# Substitutions in a minibinder against a Roadblock/LAMTOR2 domain-containing protein

The binder covered a largely hydrophobic surface of this Roadblock/LAMTOR2 domain-containing protein, formed by helices and the exposed edge of a β-strand and bordered by charged loops. All structures and binding outcomes here came from computation, not experiment.

Target sequence: MWKEELGSIKGVKEVFLFTRSGRVLWGDDREDVRRVGRGVALSFEFLHKVKKEVDFLEFIFDKEKVLAMRGEDFYLAVRCEEEADLSMLKISMNVAKSQIKGEKGLMKAIKRDKGFDERTLEEVPILMEIWHKVE

Starting binder, 81 residues: EKDFLLAAILAAVALPMSKDYKTATVKIHPPDKDDPRFDITVKKGGKVRYEKSSGSEEELSEKDQELMQEFVEKALELLNQ

Computed backbone of the complex, before any changes:
């Protein structure tokens, strides 16, 4: 099962599945995890709005990393040690992404989320305006 | 270029993702490559710095640092909702 296989890789602390709006669909639903999910979703949404084709982001903090991979309608993420094998994790996360896409029940729950709610979505155009002014 | 400023904006989003950490770096991985395109590091209370894939290190201009601060404050509001 993709959850256990990812979680068993050396250095991986937690595995999360986020919807397009960054809501925790799988994983521990804590305040810090919800903040990570929103940050991941916002990052990919911004890249999409500026038409950058990016499927993988590496967030490096003081003592740990978050690796985030974009699926069709979801974000798969792991929290891991700095030393974790990035190449191995990227391969394993791609396998997990394919397994998630094949789980019909899970994909149905994922697709119910249409992205950021109207309040959050209203703030995204402002970020685009800041981007265009940065010249 | 706009590409490295894009990376700086993403690093600014990354910093609010963790309450306890003082720095955040974002590496953007293109879909057809294993290596990151940009490395951008942001410190709380410090200037944004970034390292291009060429290895050169640059700081954002004072004007761009001001815009980045506004962006960081907005991102913080969004992430704490």
């Amino acid at each position: 099962m993709w959850k256990e296989e990812l979680g068993s890789i050396k250095g991986v602390k937690e595995v999360f599945l986020f919807t397009r709006s960054g809501r925790v669909l799988w994983g521990d639903d804590r305040e810090d995890v919800r903040r990570v999910g929103r940050g991941v979703a916002l990052s990919f949404e911004f890249l999409h709005k500026v038409k950058k084709e990016v499927d993988f982001l590496e967030f490096i903090f003081d003592k740990e990393k978050v690796l985030a991979m974009r699926g069709e309608d979801f974000y798969l993420a792991v929290r891991c040690e700095e030393e974790a094998d990035l190449s191995m994790l990227k391969i394993s996360m791609n396998v997990a992404k394919s397994q998630i896409k094949g789980e019909k029940g899970l994909m149905k729950a994922i697709k119910r989320d249409k992205g950021f709610d109207e309040r959050t979505l209203e703030e995204v155009p402002i970020l685009m305006e800041i981007w265009h002014k940065v010249e | 270029e706009k590409d490295f400023l894009l990376a700086a904006i993403l690093a600014a989003v990354a910093l609010p993702m963790s309450k306890d950490y003082k720095t955040a770096t974002v590496k953007i991985h293109p879909p057809d490559k294993d290596d990151p395109r940009f490395d951008i590091t942001v410190k709380k209370g410090g200037k944004v710095r970034y390292e291009k894939s060429s290895g050169s290190e640059e700081e954002l201009s004072e004007k761009d640092q001001e815009l980045m601060q506004e962006f960081v404050e907005k991102a913080l509001e969004l992430l704490n909702q």

The binder's first helix lay against target Leu42, Phe46, Leu47 and Trp131. Its first strand paired with the target's edge along Phe56 to Ile60, and its second helix reached target Glu123 to Val134. Each step was compared with the baseline, the best design so far.

## Step 1: H29L, P31I, D64S, Q81K

Binder His29 paired its backbone with target Phe56 and hydrogen-bonded to Glu58. Binder Pro31 touched target Glu53, Asp64 had no lasting partner, and Gln81 made a backbone hydrogen bond to target Arg38. Predicted affinity fell, and the baseline stayed. The model could not place this variant reliably, so its contacts offered no explanation.

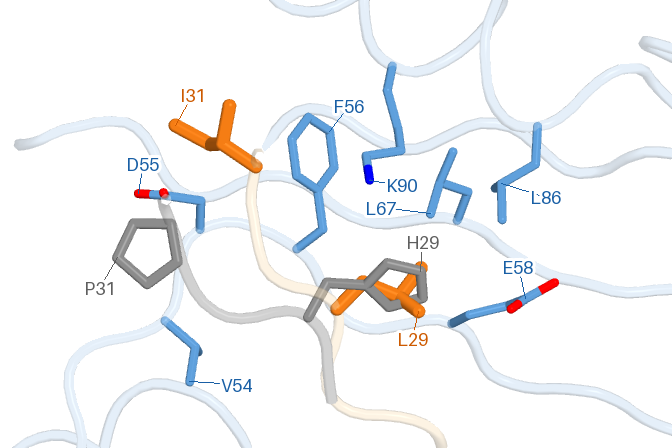
H29L and P31I near target Phe56 and Glu58, with old side chains gray, new ones orange and target residues blue. The close-ups each come from a single predicted structure, whose polar contacts are dashed; a bond that most other predictions lack is treated as absent in the text.

## Step 2: S18N, H29Y, P31A, N80S

Binder Ser18 rested on target Phe61 and Asn80 hydrogen-bonded to target Arg35, while His29 and Pro31 sat as before. Predicted binding was essentially unchanged, and the set was not kept. Binder Tyr29 preserved the histidine's contacts and Ala31 bonded to the target Glu53 backbone, but Asn18 and Ser80 made little contact. Gains and losses may have cancelled.

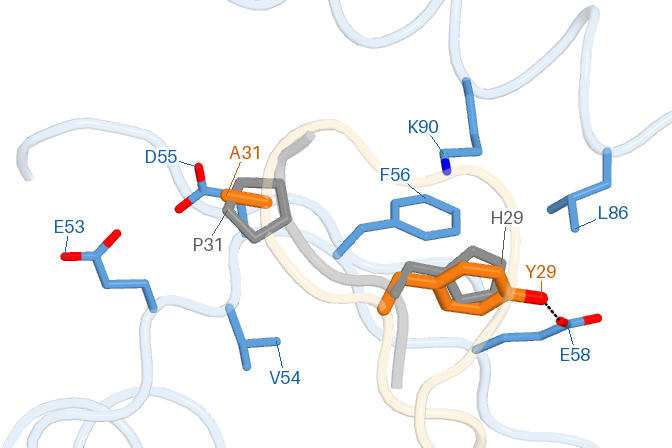
H29Y and P31A beside target Glu53, Phe56 and Glu58.

## Step 3: L78F

Leu78, in the binder's second helix, touched target Leu42 and Glu123. Phenylalanine was predicted to be tolerated, without an advantage, so leucine stayed. The ring kept target Leu42 and exchanged Glu123 for Phe116 and Thr120, apparently an even trade.

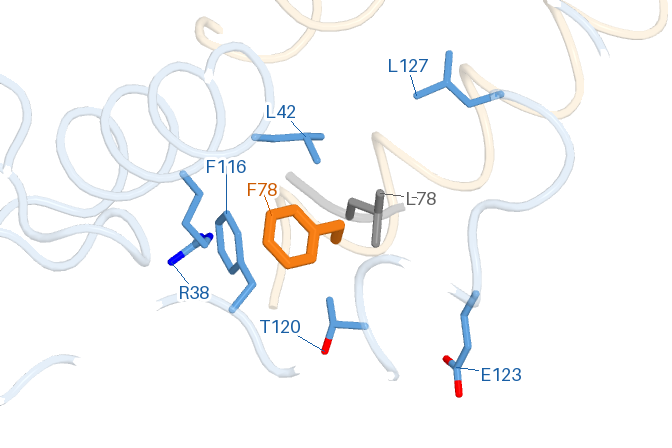
L78F among target Leu42, Phe116, Thr120 and Glu123.

## Step 4: L5F

Leu5, early in the binder's first helix, lay against target Trp131 and Val134. Predicted affinity rose sharply, and L5F entered the baseline. Binder Phe5 contacted only target Val134, while the backbone of binder Pro16 gained a hydrogen bond to target Arg35. The broad ring may have covered the hydrophobic valine better, though the contacts did not explain so large a gain.

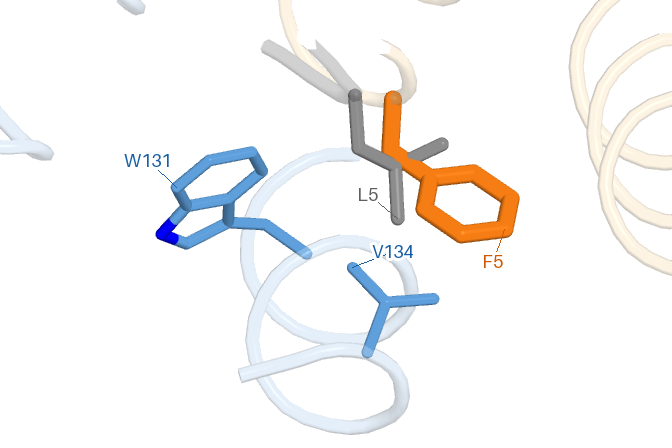
L5F beside target Trp131 and Val134.

## Step 5: D3E, L15I, F71I, L78K

Binder Asp3 and Leu15 had no persistent partners in this baseline. On the second helix, Phe71 touched target Ile130, Lys133 and Val134, and Leu78 now touched target Ile126. The variant was a better predicted binder, and all four substitutions were carried forward.

Binder Ile71 kept the hydrophobic partners and released target Lys133, Lys78 still reached target Ile126, and Glu3 and Ile15 stayed clear. Binder Leu10 gained target Phe46, suggesting a better-seated first helix, but no single substitution could be credited.

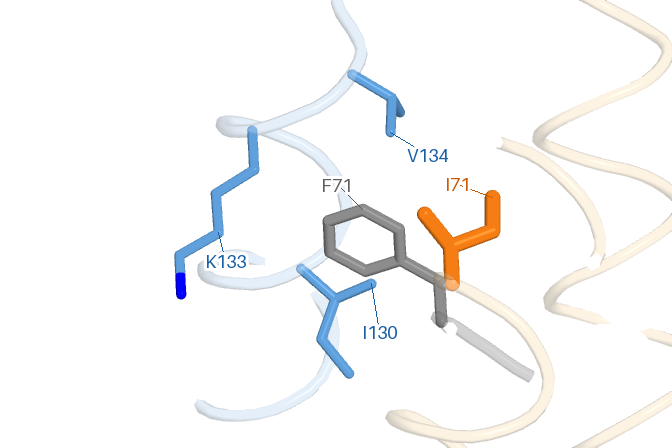
F71I against target Ile130, Lys133 and Val134.

## Step 6: A11G

Ala11, within the binder's first helix, made no regular target contact. Glycine was predicted to be severely damaging and was discarded. Its backbone hydrogen-bonded to target Ser43, but the binder shifted, pulling Phe5 off target Val134 and Leu6 off target Trp131. Glycine favors helices much less than alanine does, which may have unsettled this one.

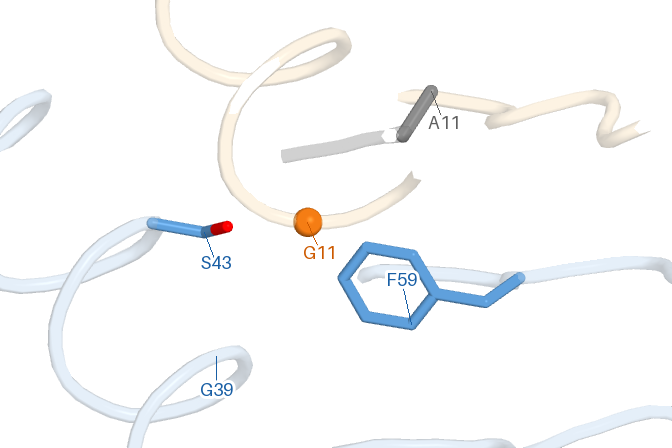
A11G near target Gly39, Ser43 and Phe59, with the old binder overlaid on the new pose.

## Step 7: K2E, F5Y, A24G, K74R

Binder Lys2 grazed target Trp131, Phe5 covered target Val134, and Ala24 sat on target Phe61. Binder Lys74 touched target Ile130, close to the like-charged Lys133. By the model, this variant was less likely to bind, and it was dropped.

In a shifted pose, binder Glu2 took over target Val134, Tyr5 moved to target Ile130 and Lys133, and Arg74 formed a salt bridge with target Glu129. These gains apparently did not offset binder Gly24 losing its contact and Leu6 and Ile9 leaving target Trp131.

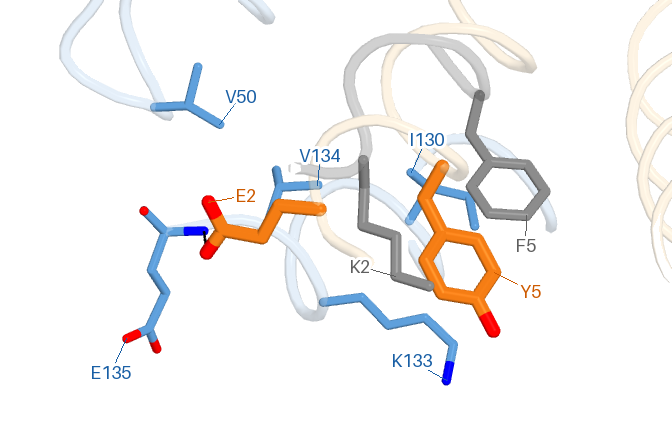
K2E and F5Y near target Ile130, Lys133, Val134 and Glu135, with the old binder overlaid on the new pose.

## Step 8: A24I

Ala24, on the binder's first strand, met the ring of target Phe61. Isoleucine was predicted to weaken binding greatly, so alanine stayed. Binder Ile24 still touched that ring, but Ala14 lost it and Leu10 lost target Phe46. The extra bulk probably wedged the first helix away.

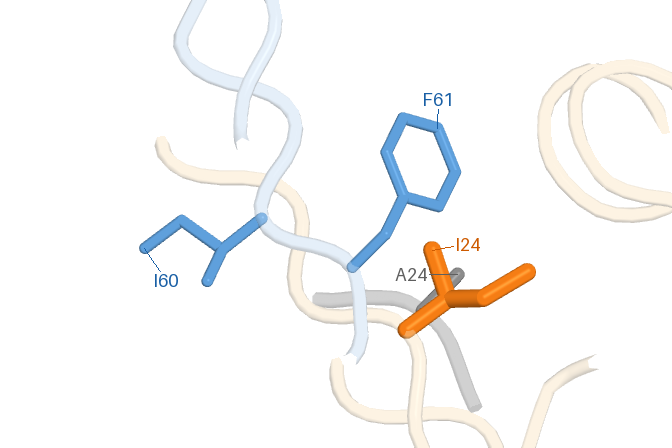
A24I beside target Ile60 and Phe61.

## Step 9: P31A

Pro31, in a binder loop, only brushed target Glu53. The alanine variant was a poorer predicted binder and was set aside. Its freed backbone NH allowed a hydrogen bond to target Glu53, but binder Leu6 and Ile9 lost target Trp131. Proline's rigidity may have helped here, although the same substitution had been tolerated in step 2's different background.

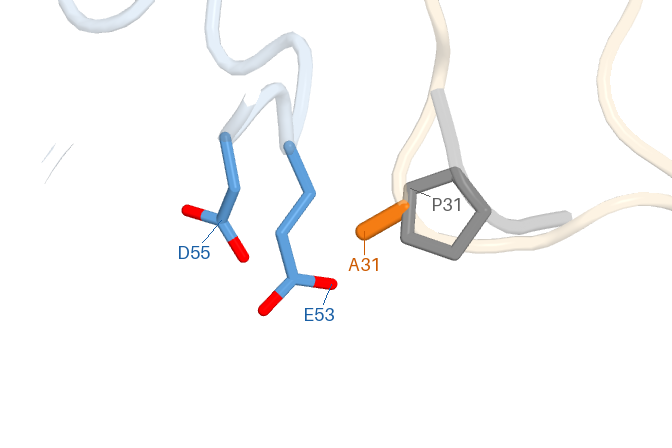
P31A near target Glu53 and Asp55.

## Step 10: Y21R, A24G, I28V, L67E

Binder Tyr21 spread across target Phe61 to Glu64, next to Ala24 on Phe61. Binder Ile28 touched target Val54 and Leu57, and Leu67 touched target Val134. Predicted affinity fell steeply, leaving the baseline in place.

Binder Arg21 moved beside the like-charged target Arg35, Gly24 kept only faint contact, and Glu67 lost its partner, while Val28 preserved the isoleucine's contacts. Repulsion and lost hydrophobic cover were both plausible causes.

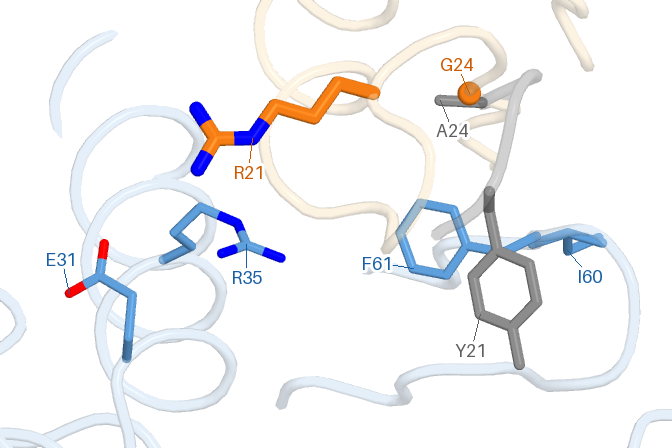
Y21R and A24G near target Arg35, Ile60 and Phe61, with the old binder overlaid on the new pose.

## Step 11: A14V

Ala14, on the binder's first helix, nestled against target Phe59 and Phe61. The model judged the valine variant far less likely to bind, and it was not adopted. Binder Val14 kept only target Phe59, and Val13 lost target Leu127. The space between the rings seemed to suit nothing larger than a methyl group.

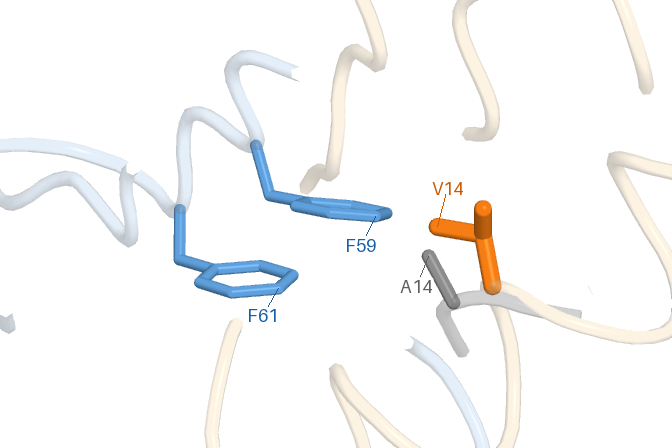
A14V against target Phe59 and Phe61.

## Step 12: K74Y

Lys74, on the binder's second helix, lay along target Ile130 near Lys133. Tyrosine was predicted to be highly damaging, and lysine stayed. The ring moved to target Ile126 and Leu127, while binder Leu10 lost target Phe46. Relieving the charge repulsion apparently mattered less than keeping contact with target Ile130, which arginine had also left.

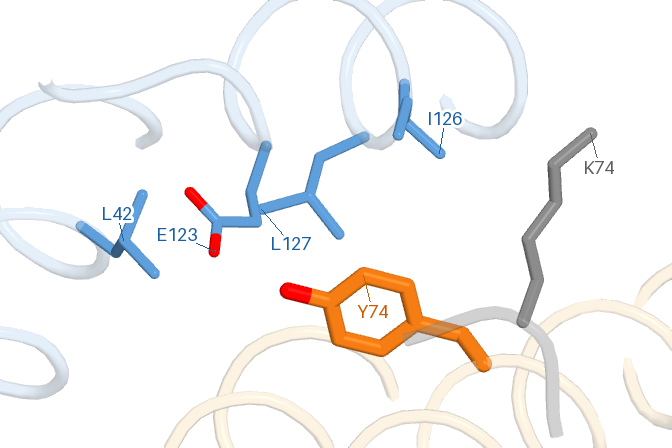
K74Y near target Ile126 and Leu127, with the old binder overlaid on the new pose.

## Step 13: A14F, M17L, Y21V, K78Y

Binder Ala14 and Met17 shared target Phe59 and Phe61, with Met17 also reaching Val36 and Gly39. Binder Tyr21 covered target Phe61 to Glu64, and Lys78 touched target Ile126. The result was a much poorer predicted binder and was not kept.

Binder Phe14 extended to target Gly39 and Val40, but Leu17 touched only target Arg35, Val21 only target Phe61, and Tyr78 nothing consistently. The new ring may have crowded position 17 out of its site.

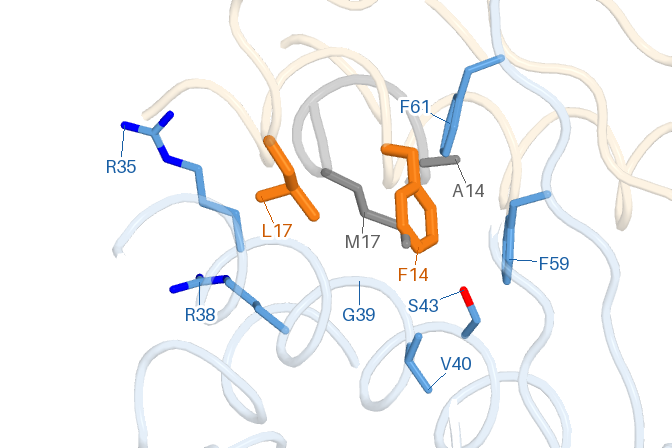
M17L and A14F among target Arg35, Gly39, Val40, Phe59 and Phe61.

## Step 14: H29Y

Binder His29, just past the first strand, held target Phe56 and Glu58. With tyrosine, predicted affinity dropped markedly, so histidine remained. Binder Tyr29 retained those contacts and added target Leu86. The contacts did not account for the loss, and step 2 suggested that the effect depended on the surrounding sequence.

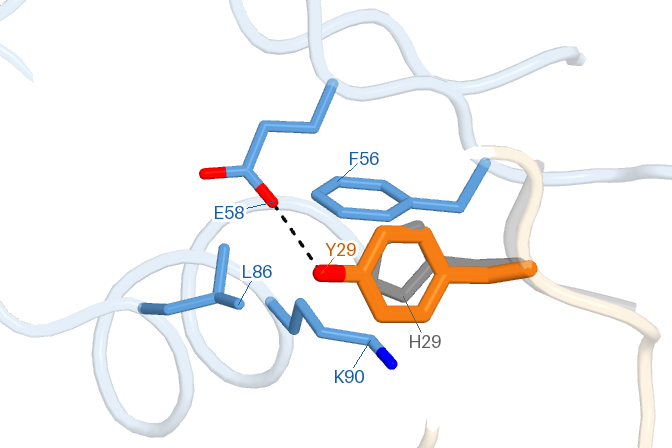
H29Y beside target Phe56, Glu58 and Leu86.

## Step 15: M17W, K22R, I28F, K74I

Binder Met17 filled the site between target Val36 and Phe59, and the Lys22 backbone bonded to target Asp62. Binder Ile28 touched target Val54 and Leu57, and Lys74 touched target Ile130. Together the substitutions were predicted to weaken binding substantially and were dropped.

Binder Arg22 and Phe28 kept their partners, but Trp17 traded target Gly39 and Phe59 for Val66, and Ile74 moved to target Leu127. The binder shifted and Phe5 left target Val134, possibly because tryptophan was too bulky.

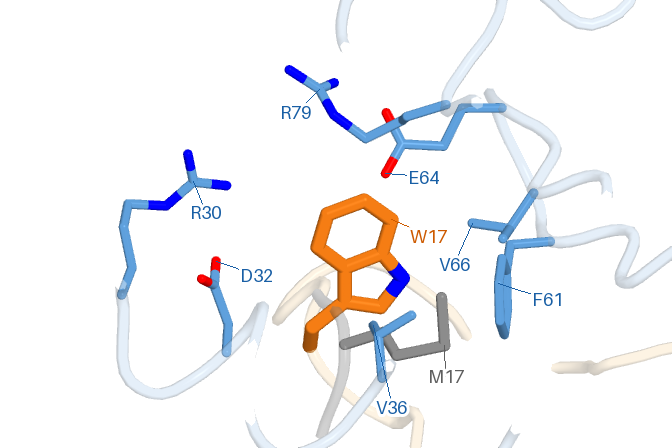
M17W near target Val36, Phe61 and Val66, with the old binder overlaid on the new pose.

## Step 16: A14V, M17A, T23K, H29Y

Binder Ala14 and Met17 lay on target Phe59 and Phe61, Thr23 hydrogen-bonded to target Asp62, and His29 held target Phe56 and Glu58. Predicted affinity fell a long way, and the baseline stood.

Binder Val14 and Ala17 both lost the aromatic pair, Lys23 lost the hydrogen bonds, and Tyr29 kept its contacts. A14V and H29Y had each been predicted to be damaging alone, so the cost of the other two could not be separated.

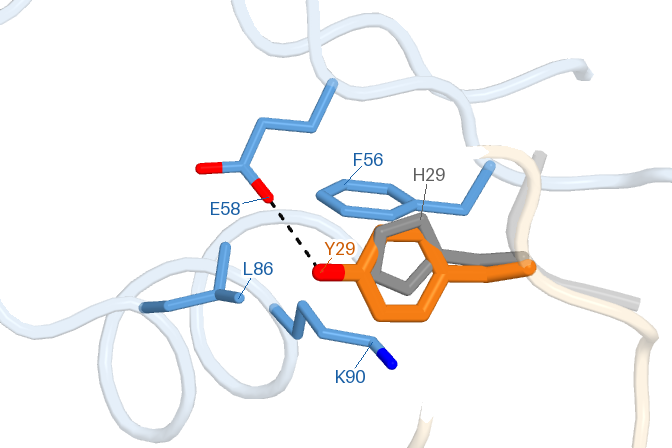
H29Y near target Phe56, Glu58, Leu86 and Lys90.

## The resulting design

The best design came from step 5 and carried D3E, L5F, L15I, F71I and L78K. It was a far better predicted binder than the start, with a confidently modelled interface.

Final binder: EKEFFLAAILAAVAIPMSKDYKTATVKIHPPDKDDPRFDITVKKGGKVRYEKSSGSEEELSEKDQELMQEIVEKALEKLNQ

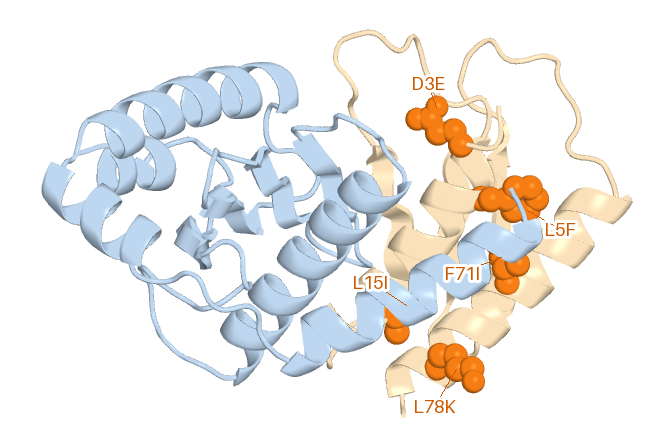
The final complex, with the target pale blue, the binder pale orange and side chains that differ from the start as orange spheres.

## What this target wants

The predictions favored a hydrophobic first helix, with binder Phe5 on target Val134 and Leu6, Ile9, Leu10 and Val13 covering target Leu42, Phe46, Leu47 and Trp131. Around target Phe59 and Phe61, they favored small alanines at binder positions 14 and 24. Flexible Met17 and aromatic Tyr21 completed that site, though neither was tested alone.

The preferred design also kept its strand pairing along target Phe56 to Ile60, with binder Thr23 bonding to target Asp62 and His29 and Pro31 at the far end. Its second helix laid aliphatic Leu67 and Ile71, and the long Lys74 side chain, over target Ile130 and Val134, while position 78 was more permissive.

The predictions argued against glycine at binder position 11, extra bulk at 14 or 24, and tyrosine at 29 or 74 in this design. New contacts seldom helped when the first helix lost its hold on target Phe46 or Trp131.